A surface that mixes greasy side chains with charged ones sets a binder a chemical problem: how to cover the nonpolar parts without stripping water from charges that then find no partner. The site studied here, on a DUF5063 domain-containing protein from Streptomyces, is such a surface, formed by helices bearing methionine, leucine and phenylalanine among acids and an arginine.

Target sequence: MSDFEENARRSVIVHLHHAYLHLVAVCANLPVPISLPEDFEPRETVAVLERVAEISDDQPMPEDQQADLFTGAIMILAATDLVAAMNARFVEWRPMAAMATLEVALDALHDLMEWQAEND

The starting design is a helical minibinder of 89 residues: KKKKKKKEKKKIKKKKIKKLIDLIDDILDDADDDDKDAVDDLKEVVEEFKKEDSKKNIFKIMMVLWKFDGIDQEVIQKASNLAFDIIML

Modelled complex:
Amino acid sequence: MSDFEENARRSVIVHLHHAYLHLVAVCANLPVPISLPEDFEPRETVAVLERVAEISDDQPMPEDQQADLFTGAIMILAATDLVAAMNARFVEWRPMAAMATLEVALDALHDLMEWQAEND
Amino acid sequence: KKKKKKKEKKKIKKKKIKKLIDLIDDILDDADDDDKDAVDDLKEVVEEFKKEDSKKNIFKIMMVLWKFDGIDQEVIQKASNLAFDIIML
């Protein structure tokens, strides 16, 4: 494994975990709280992310905030798929795609967290 | 509230950018011949970033940072993480 691949993978995984922890915090503060495991386990995390995305429109909050929750969950899920793809077959641009995907997830979660703080 | 929050984010962003440039200068000073191509690439993308501080150019900085072989991985990751923090502002 090249240094580029190792450096890139480490960066993506650190930020994937960071984004997931943001989702955990957001979900704990939802109008109908959702308790997510804090430990990032790939197989368990996929099912959890799918569930959060599925029930995001059931939360008693405005459509924009429902969309933010959905986006956070689905984009973290997309990033987990990109990590799996990196592990199976490394392609030079895939880590950047994963980072860009995580940027979208975190942007949505930060907006939702701001709404939660204003409506606390 | 939005104006105050935007002004605070701009101040934090400028501070983080200064820190990133300082870290990059340290990396460029510490790099050896093994990283010559990465050094050349980093100088180039930093100049592009100074002309236009876009998310695209910061992502390019991250990608070039990952190319370094002879620099301590913790230093590379510190700079890369700071770049992503700036993207998120």

Every structure and binding effect below is inferred by computation, and none has been observed in an experiment. Each mutant carries one or more swaps in the binder and is compared with the parent, meaning the best design up to that point.

## Mutant 1: position 73

Q: What does Gln73Arg, in the binder's helix 4, do?

A: It brings a large predicted loss. The parent's Gln73 hydrogen-bonds to target Glu6, Asn7 and Arg10, whereas the mutant cannot be placed on the target with confidence. A longer, positive side chain plausibly suits this spot poorly because it sits beside the positive Arg10.

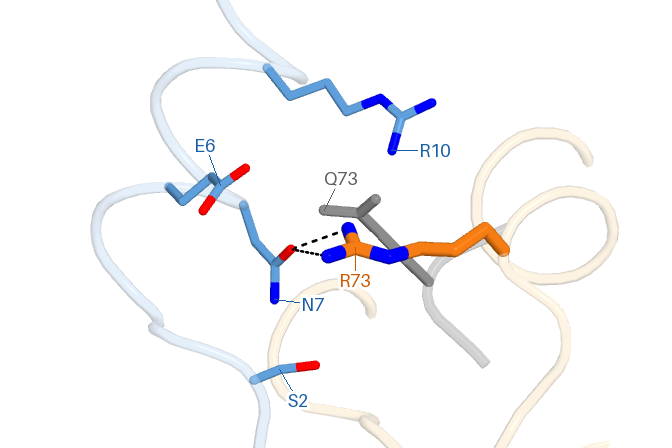
Gln73Arg near target Glu6, Asn7 and Arg10, with the old side chain gray, the new one orange and target residues blue. The close-ups each come from a single predicted structure, whose polar contacts are dashed; the text counts only contacts that most of the models share.

## Mutant 2: the loop and helix 4

Q: How do Asp69His, Phe84Asn and Ile87Lys fare together?

A: The predicted loss is large, and no reliable pose emerges. In the parent, Asp69 lies against target Asp3, Phe84 covers target His15, Met99, Glu103 and Leu106, and Ile87 rests on Glu103. A small, polar asparagine probably cannot replace the ring's broad cover, though any of the swaps could contribute.

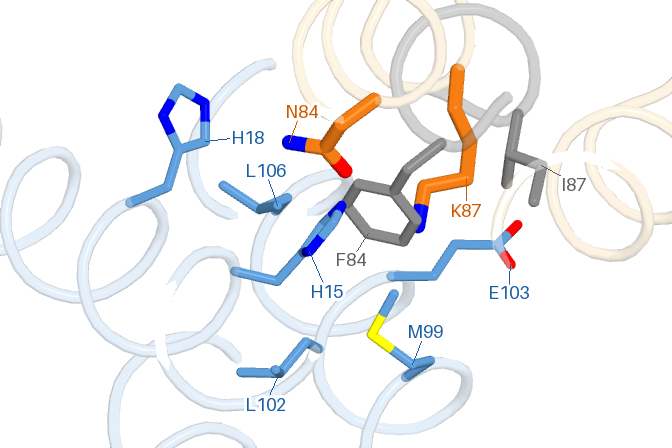
Phe84Asn and Ile87Lys with target His15, Met99, Glu103 and Leu106.

## Mutant 3: three rings and a methionine

Q: What follows from Phe59Lys, Trp66Lys, Phe68Tyr and Met88Leu?

A: A large predicted loss follows, with the binding geometry left uncertain. In the parent's helix 3, Phe59 lies on target Met96, Met99 and Ala100, while Trp66 nestles among target Phe4, Asn7, Ala8, Ser11, Pro95 and Met99. Putting charges on these largely nonpolar patches is the likely cost. The effects at Phe68, which makes a backbone hydrogen bond with target Asn7, and at Met88 cannot be separated out.

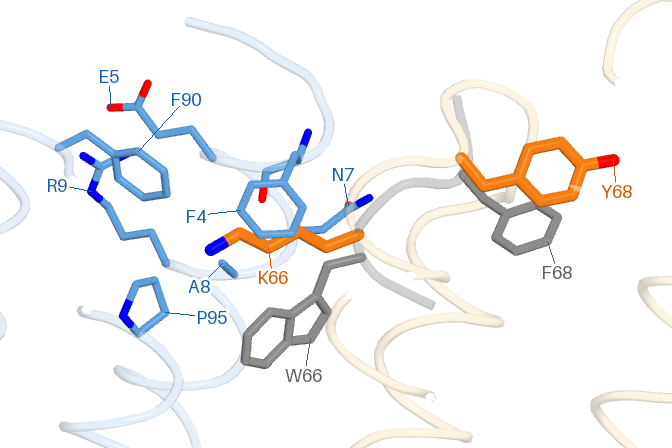
Trp66Lys and Phe68Tyr, overlaid on the parent's pose, near target Phe4, Asn7, Ala8 and Pro95.

## Mutant 4: across three helices

Q: What comes of Lys5Glu, Leu65Asp, Gln73Asn and Met88Ala?

A: This set gives a large predicted loss and no trustworthy pose. Lys5Glu puts an acid where the parent has a salt bridge to target Glu114, and Leu65Asp charges a residue that only grazes target Asn7. The other swaps shorten Gln73, with its hydrogen bonds, and Met88, which lies along target Glu103, Leu106 and Asp107. No single culprit can be named.

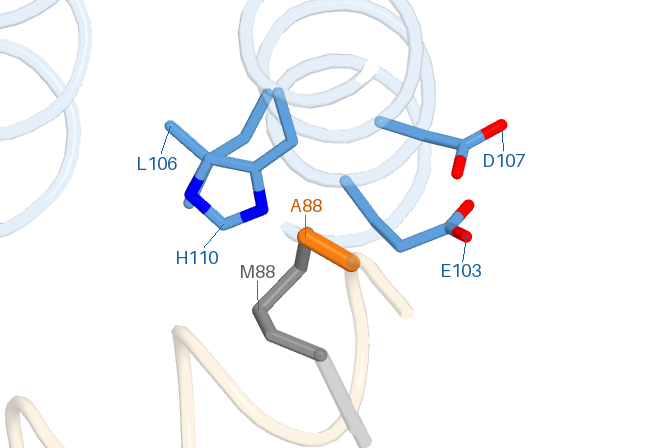
Met88Ala beside target Glu103, Leu106, Asp107 and His110.

## Mutant 5: position 69

Q: What is the effect of Asp69Leu, in the loop between helices 3 and 4?

A: Alone, it causes a large predicted loss, and the pose becomes unreliable. The parent's Asp69 sits close to the like charge of target Asp3, so removing it might have seemed helpful. The contacts do not explain the result; perhaps the aspartate helps shape the binder's loop.

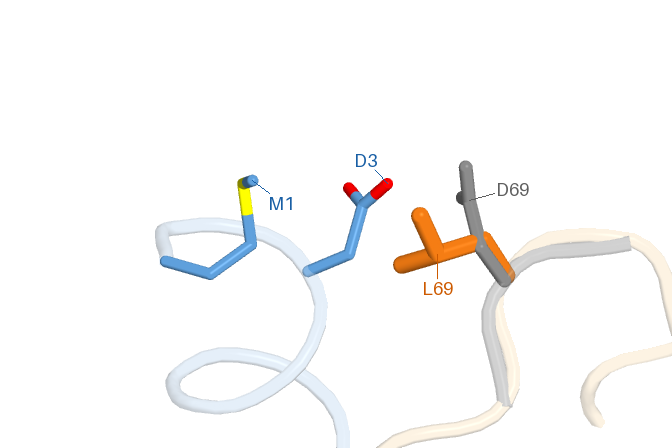
Asp69Leu next to target Met1 and Asp3.

## Mutant 6: leucines and phenylalanines

Q: What happens with Phe59Leu, Leu65Phe and Phe84Leu?

A: The outcome is a large predicted loss, without a dependable model of the complex. The parent's Phe59 and Phe84 both touch target Met99, and leucine keeps their greasiness but not their broad, flat faces. Shape may therefore matter here, although the new ring at 65 could also disturb the binder.

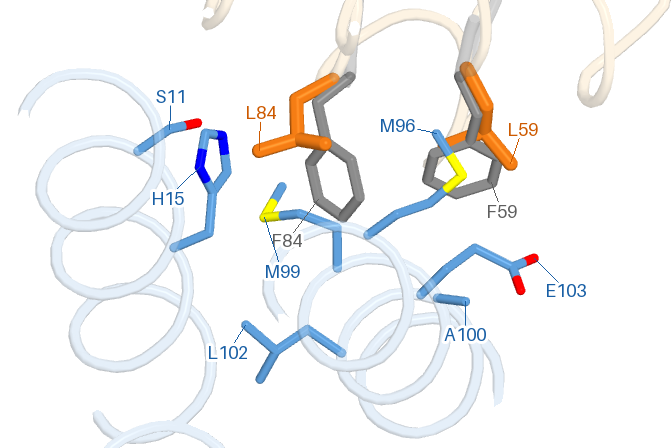
Phe84Leu and Phe59Leu, laid onto the parent's pose, with target His15, Met96, Met99 and Leu102.

## Mutant 7: positions 55, 76 and 81

Q: How does the binder respond to Lys55Phe, Ile76Met and Asn81Gln?

A: It suffers a large predicted loss and has no convincing placement. The parent's Lys55 forms a salt bridge with target Glu103, which phenylalanine cannot do. That is a plausible cause, but Ile76 against target Asn7 and Asn81 against target His15 change too.

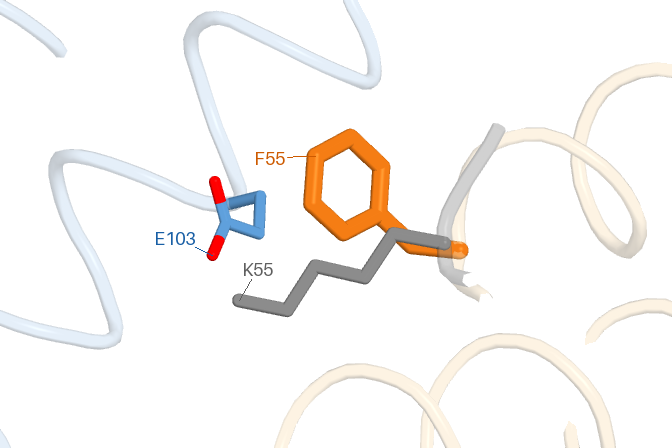
Lys55Phe, superimposed on the parent's pose, beside target Glu103.

## Mutant 8: helix 3 and position 81

Q: Where do Lys55His, Phe59Glu, Lys60Arg and Asn81Leu lead?

A: They lead to a large predicted loss. Glu59 gives up the ring's contacts with target Met96, Met99 and Ala100 and brings a negative charge near target Glu103, where His55 offers a hydrogen bond in place of a salt bridge. Binder Met63 also loses target Phe4 and Glu92, and Trp66 loses Met99. Leu81 adds contact with target Val14, and Arg60 stays clear of the target. The acid at 59 is the leading suspect.

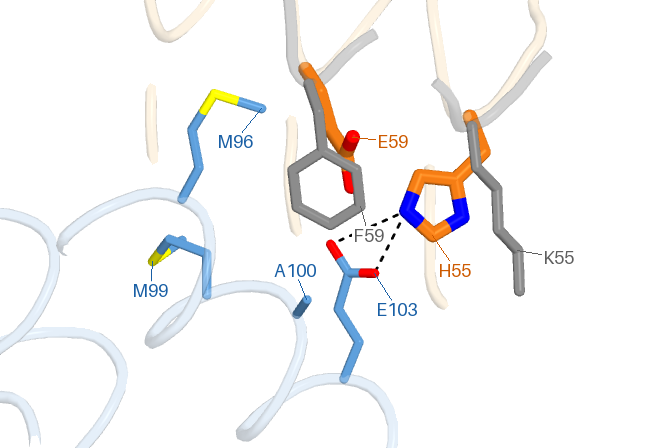
Phe59Glu and Lys55His with target Met96, Met99, Ala100 and Glu103.

## Mutant 9: position 59

Q: What does Phe59Tyr do on its own?

A: It yields a predicted gain, and this mutant becomes the parent. The ring still lies on target Met96, Met99 and Ala100, and the added hydroxyl hydrogen-bonds to target Glu103. Binder Lys55 now also rests against that glutamate. Tyrosine seems to suit a border where nonpolar surface meets an acid, since it serves both.

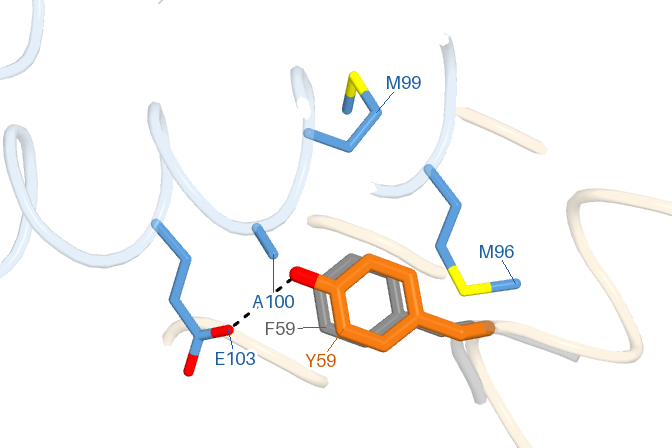
Phe59Tyr with target Met96, Met99, Ala100 and Glu103.

## Mutant 10: helix 4 and position 58

Q: What results from Ile58Leu, Gln73Pro, Glu74Asp and Lys78Glu?

A: A predicted gain results, and all four swaps are carried forward. Asp74 forms a salt bridge with target Arg10, which Glu74 only brushes in the parent. Pro73 gives up the glutamine's hydrogen bonds to target Asn7 and Arg10, and binder Gln77 loses its bond to the Asn7 backbone. Positions 58 and 78 make no lasting target contact. The salt bridge may help, as may a proline stiffening the start of helix 4, but neither is tested alone.

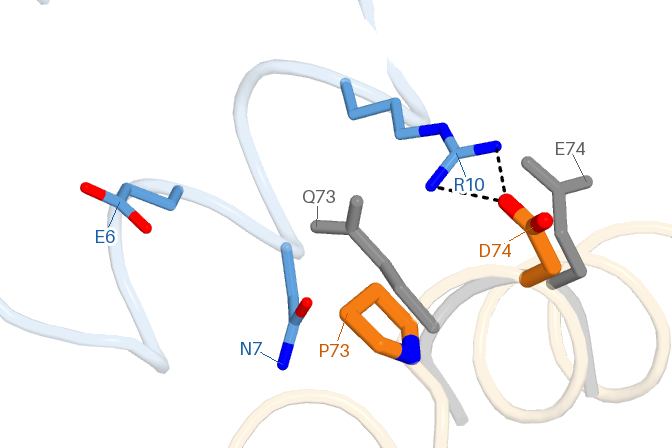
Gln73Pro and Glu74Asp near target Glu6, Asn7 and Arg10.

## Mutant 11: positions 66, 74 and 88

Q: How do Trp66Lys, Asp74Ser and Met88Tyr turn out?

A: Together they produce a large predicted loss, leaving the pose in doubt. Lysine cannot reproduce the broad fit of Trp66 between target Phe4 and Pro95, and serine lacks the charge that pairs Asp74 with target Arg10. Tyrosine also adds bulk near target Leu106. Both mutants carrying Lys66 fare badly, though each has other swaps.

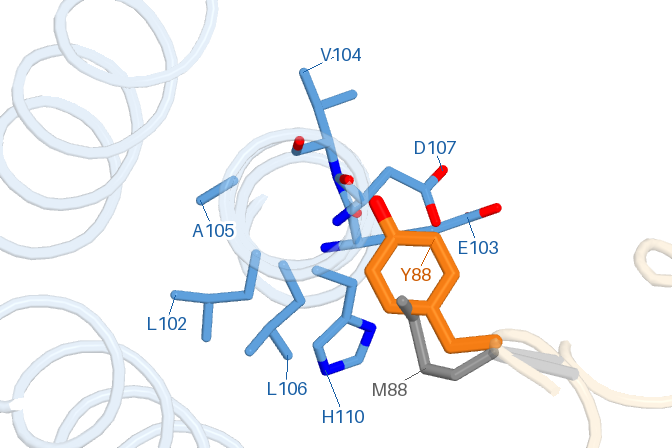
Met88Tyr, placed on the parent's pose, near target Glu103, Leu106, Asp107 and His110.

## Mutant 12: positions 55, 59 and 73

Q: What do Lys55Arg, Tyr59Leu and Pro73Gln do?

A: The net effect is a large predicted loss. Arg55 forms salt bridges with target Asp107 as well as Glu103, and Gln73 regains hydrogen bonds to target Asn7 and Arg10. Leu59, however, only skims the target methionines and cannot hydrogen-bond to Glu103. The added polar contacts apparently do not make up for the missing ring.

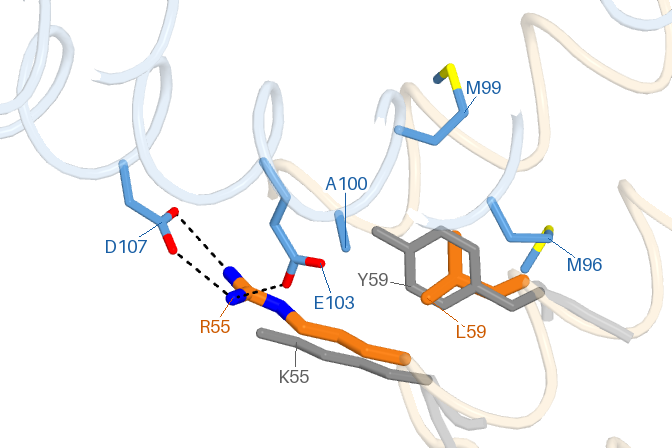
Tyr59Leu and Lys55Arg with target Met96, Met99, Glu103 and Asp107.

## Mutant 13: positions 55, 69 and 84

Q: What is the outcome of Lys55Trp, Asp69Lys and Phe84Asp?

A: A large loss is predicted, and the binder finds no well-defined position. Trp55 cannot keep the salt bridge to target Glu103, and Asp84 puts an acid where a ring covers target Met99 and Leu106, close to that same glutamate. Lys69 could in principle attract target Asp3, but it does not rescue this combination.

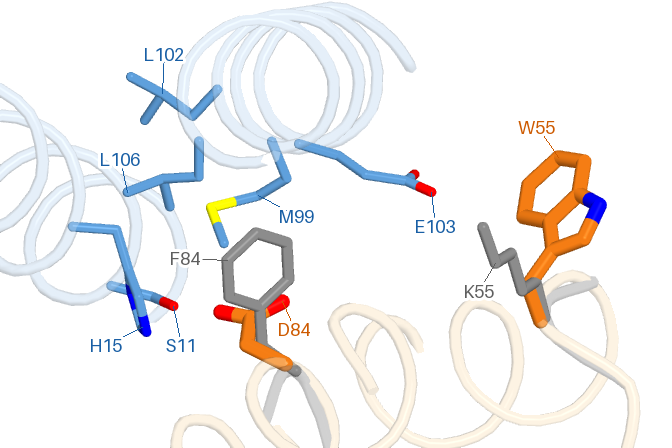
Phe84Asp and Lys55Trp, overlaid on the parent's pose, with target His15, Met99, Glu103 and Leu106.

## Mutant 14: positions 59, 69 and 77

Q: How do Tyr59Ala, Asp69Asn and Gln77Arg compare with the parent?

A: They show a large predicted loss, with no secure pose. Alanine removes the ring from the target's methionine patch and the hydroxyl from Glu103. Arginine brings a positive charge where Gln77 lies on target Arg10 and Ser11, and Asn69 neutralizes the loop aspartate. Each is a possible cause.

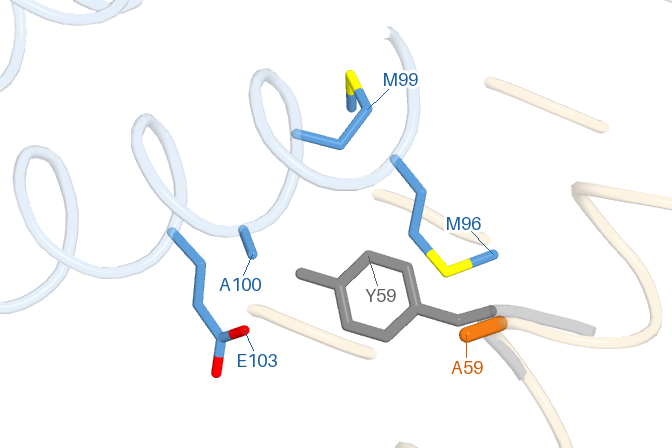
Tyr59Ala, laid onto the parent's pose, with target Met96, Met99, Ala100 and Glu103.

## Mutant 15: three swaps in helix 4

Q: What about Pro73Gln, Asp74Glu and Met88Leu?

A: Predicted binding is essentially unchanged, so the parent stays. Gln73 hydrogen-bonds to target Glu6, Asn7 and Arg10, and binder Gln77 recovers its bond to the Asn7 backbone, but Glu74 loses the salt bridge to Arg10. Leu88 keeps target Glu103 and Leu106 while releasing Asp107. These changes may offset one another. Because Gln73 is tolerated here, it is a less likely cause of the predicted loss in mutant 12.

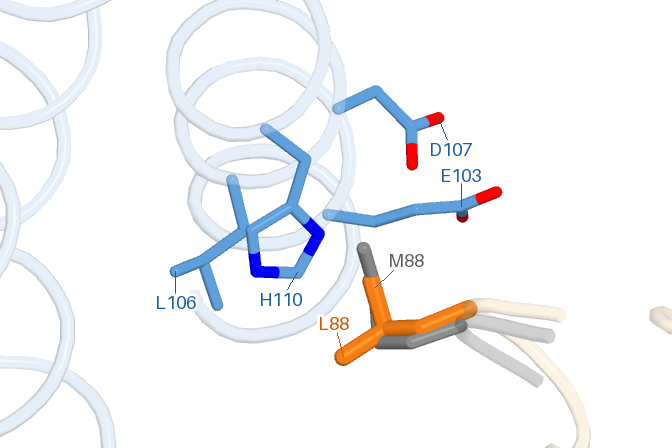
Met88Leu with target Glu103, Leu106, Asp107 and His110.

## Mutant 16: positions 77, 81 and 88

Q: What do Gln77Leu, Asn81Ser and Met88Leu bring?

A: They bring a predicted gain, and all three pass into the new parent. Leu77 trades a hydrogen bond to the backbone of target Ser11 for nonpolar contact with Val14, while staying on Arg10 and Ser11. The smaller Ser81 draws back from target His15, and Leu88 again lies on Glu103 and Leu106. Binder Phe84 now reaches target Leu102, and Pro73 gains a backbone hydrogen bond with Arg10. Closer nonpolar packing along helix 4 is a reasonable explanation, with the credit shared among the swaps.

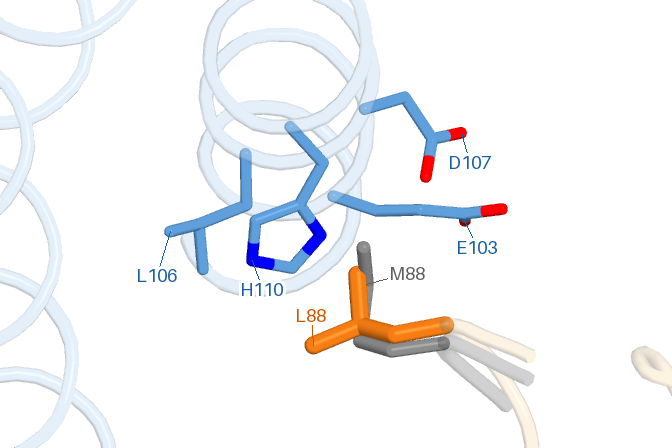
Met88Leu beside target Glu103, Leu106, Asp107 and His110.

## Mutant 17: helix 1, helix 3 and the loop

Q: What is the effect of Lys5Leu, Lys9Gln, Tyr59Lys and Asp69Phe?

A: The prediction is a large loss, with no credible pose. In this parent, Lys5 pairs with target Glu118 and Lys9 lightly touches target Glu114; both lose their charge. Lysine at 59 might reach target Glu103 but would cover the methionines poorly, and Phe69 repeats the kind of nonpolar swap that is costly alone in mutant 5.

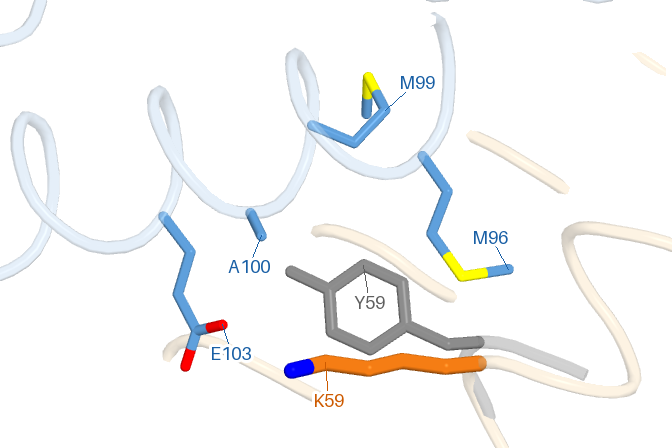
Tyr59Lys, superimposed on the parent's pose, with target Met96, Met99, Ala100 and Glu103.

## The best design

Mutant 16 is the best overall, with a confidently modelled interface and a large predicted gain over the start. It carries Ile58Leu, Phe59Tyr, Gln73Pro, Glu74Asp, Gln77Leu, Lys78Glu, Asn81Ser and Met88Leu.

Final sequence: KKKKKKKEKKKIKKKKIKKLIDLIDDILDDADDDDKDAVDDLKEVVEEFKKEDSKKNLYKIMMVLWKFDGIDPDVILEASSLAFDIILL

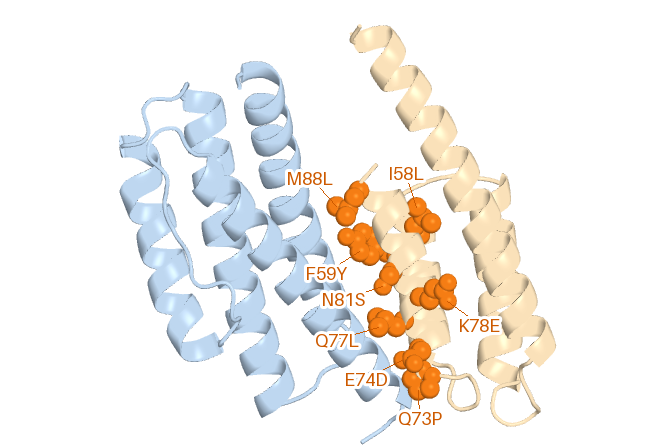
The whole final complex, with the target pale blue, the binder pale orange and the side chains that differ from the start as orange spheres.

## What this target wants

The predictions favor aromatic rings at binder positions 59, 66 and 84, surrounding target Met99. Tyrosine at 59 has the most direct support, covering the methionine patch while hydrogen-bonding to target Glu103. Trp66 and Phe84 make broad contacts, and every mutant replacing either shows a large predicted loss, though always alongside other swaps.

Around this core, the favored design has leucines at 77 and 88, against target Val14 and Leu106 respectively, and complementary charges: Lys55 for target Glu103, Asp74 for target Arg10 and Lys5 for target Glu118. Position 73 accepts proline or glutamine.

The predictions argue against shrinking or charging the three rings, and against arginine at 73 beside target Arg10. They also favor keeping Asp69 in the loop, even though it sits near an acid on the target.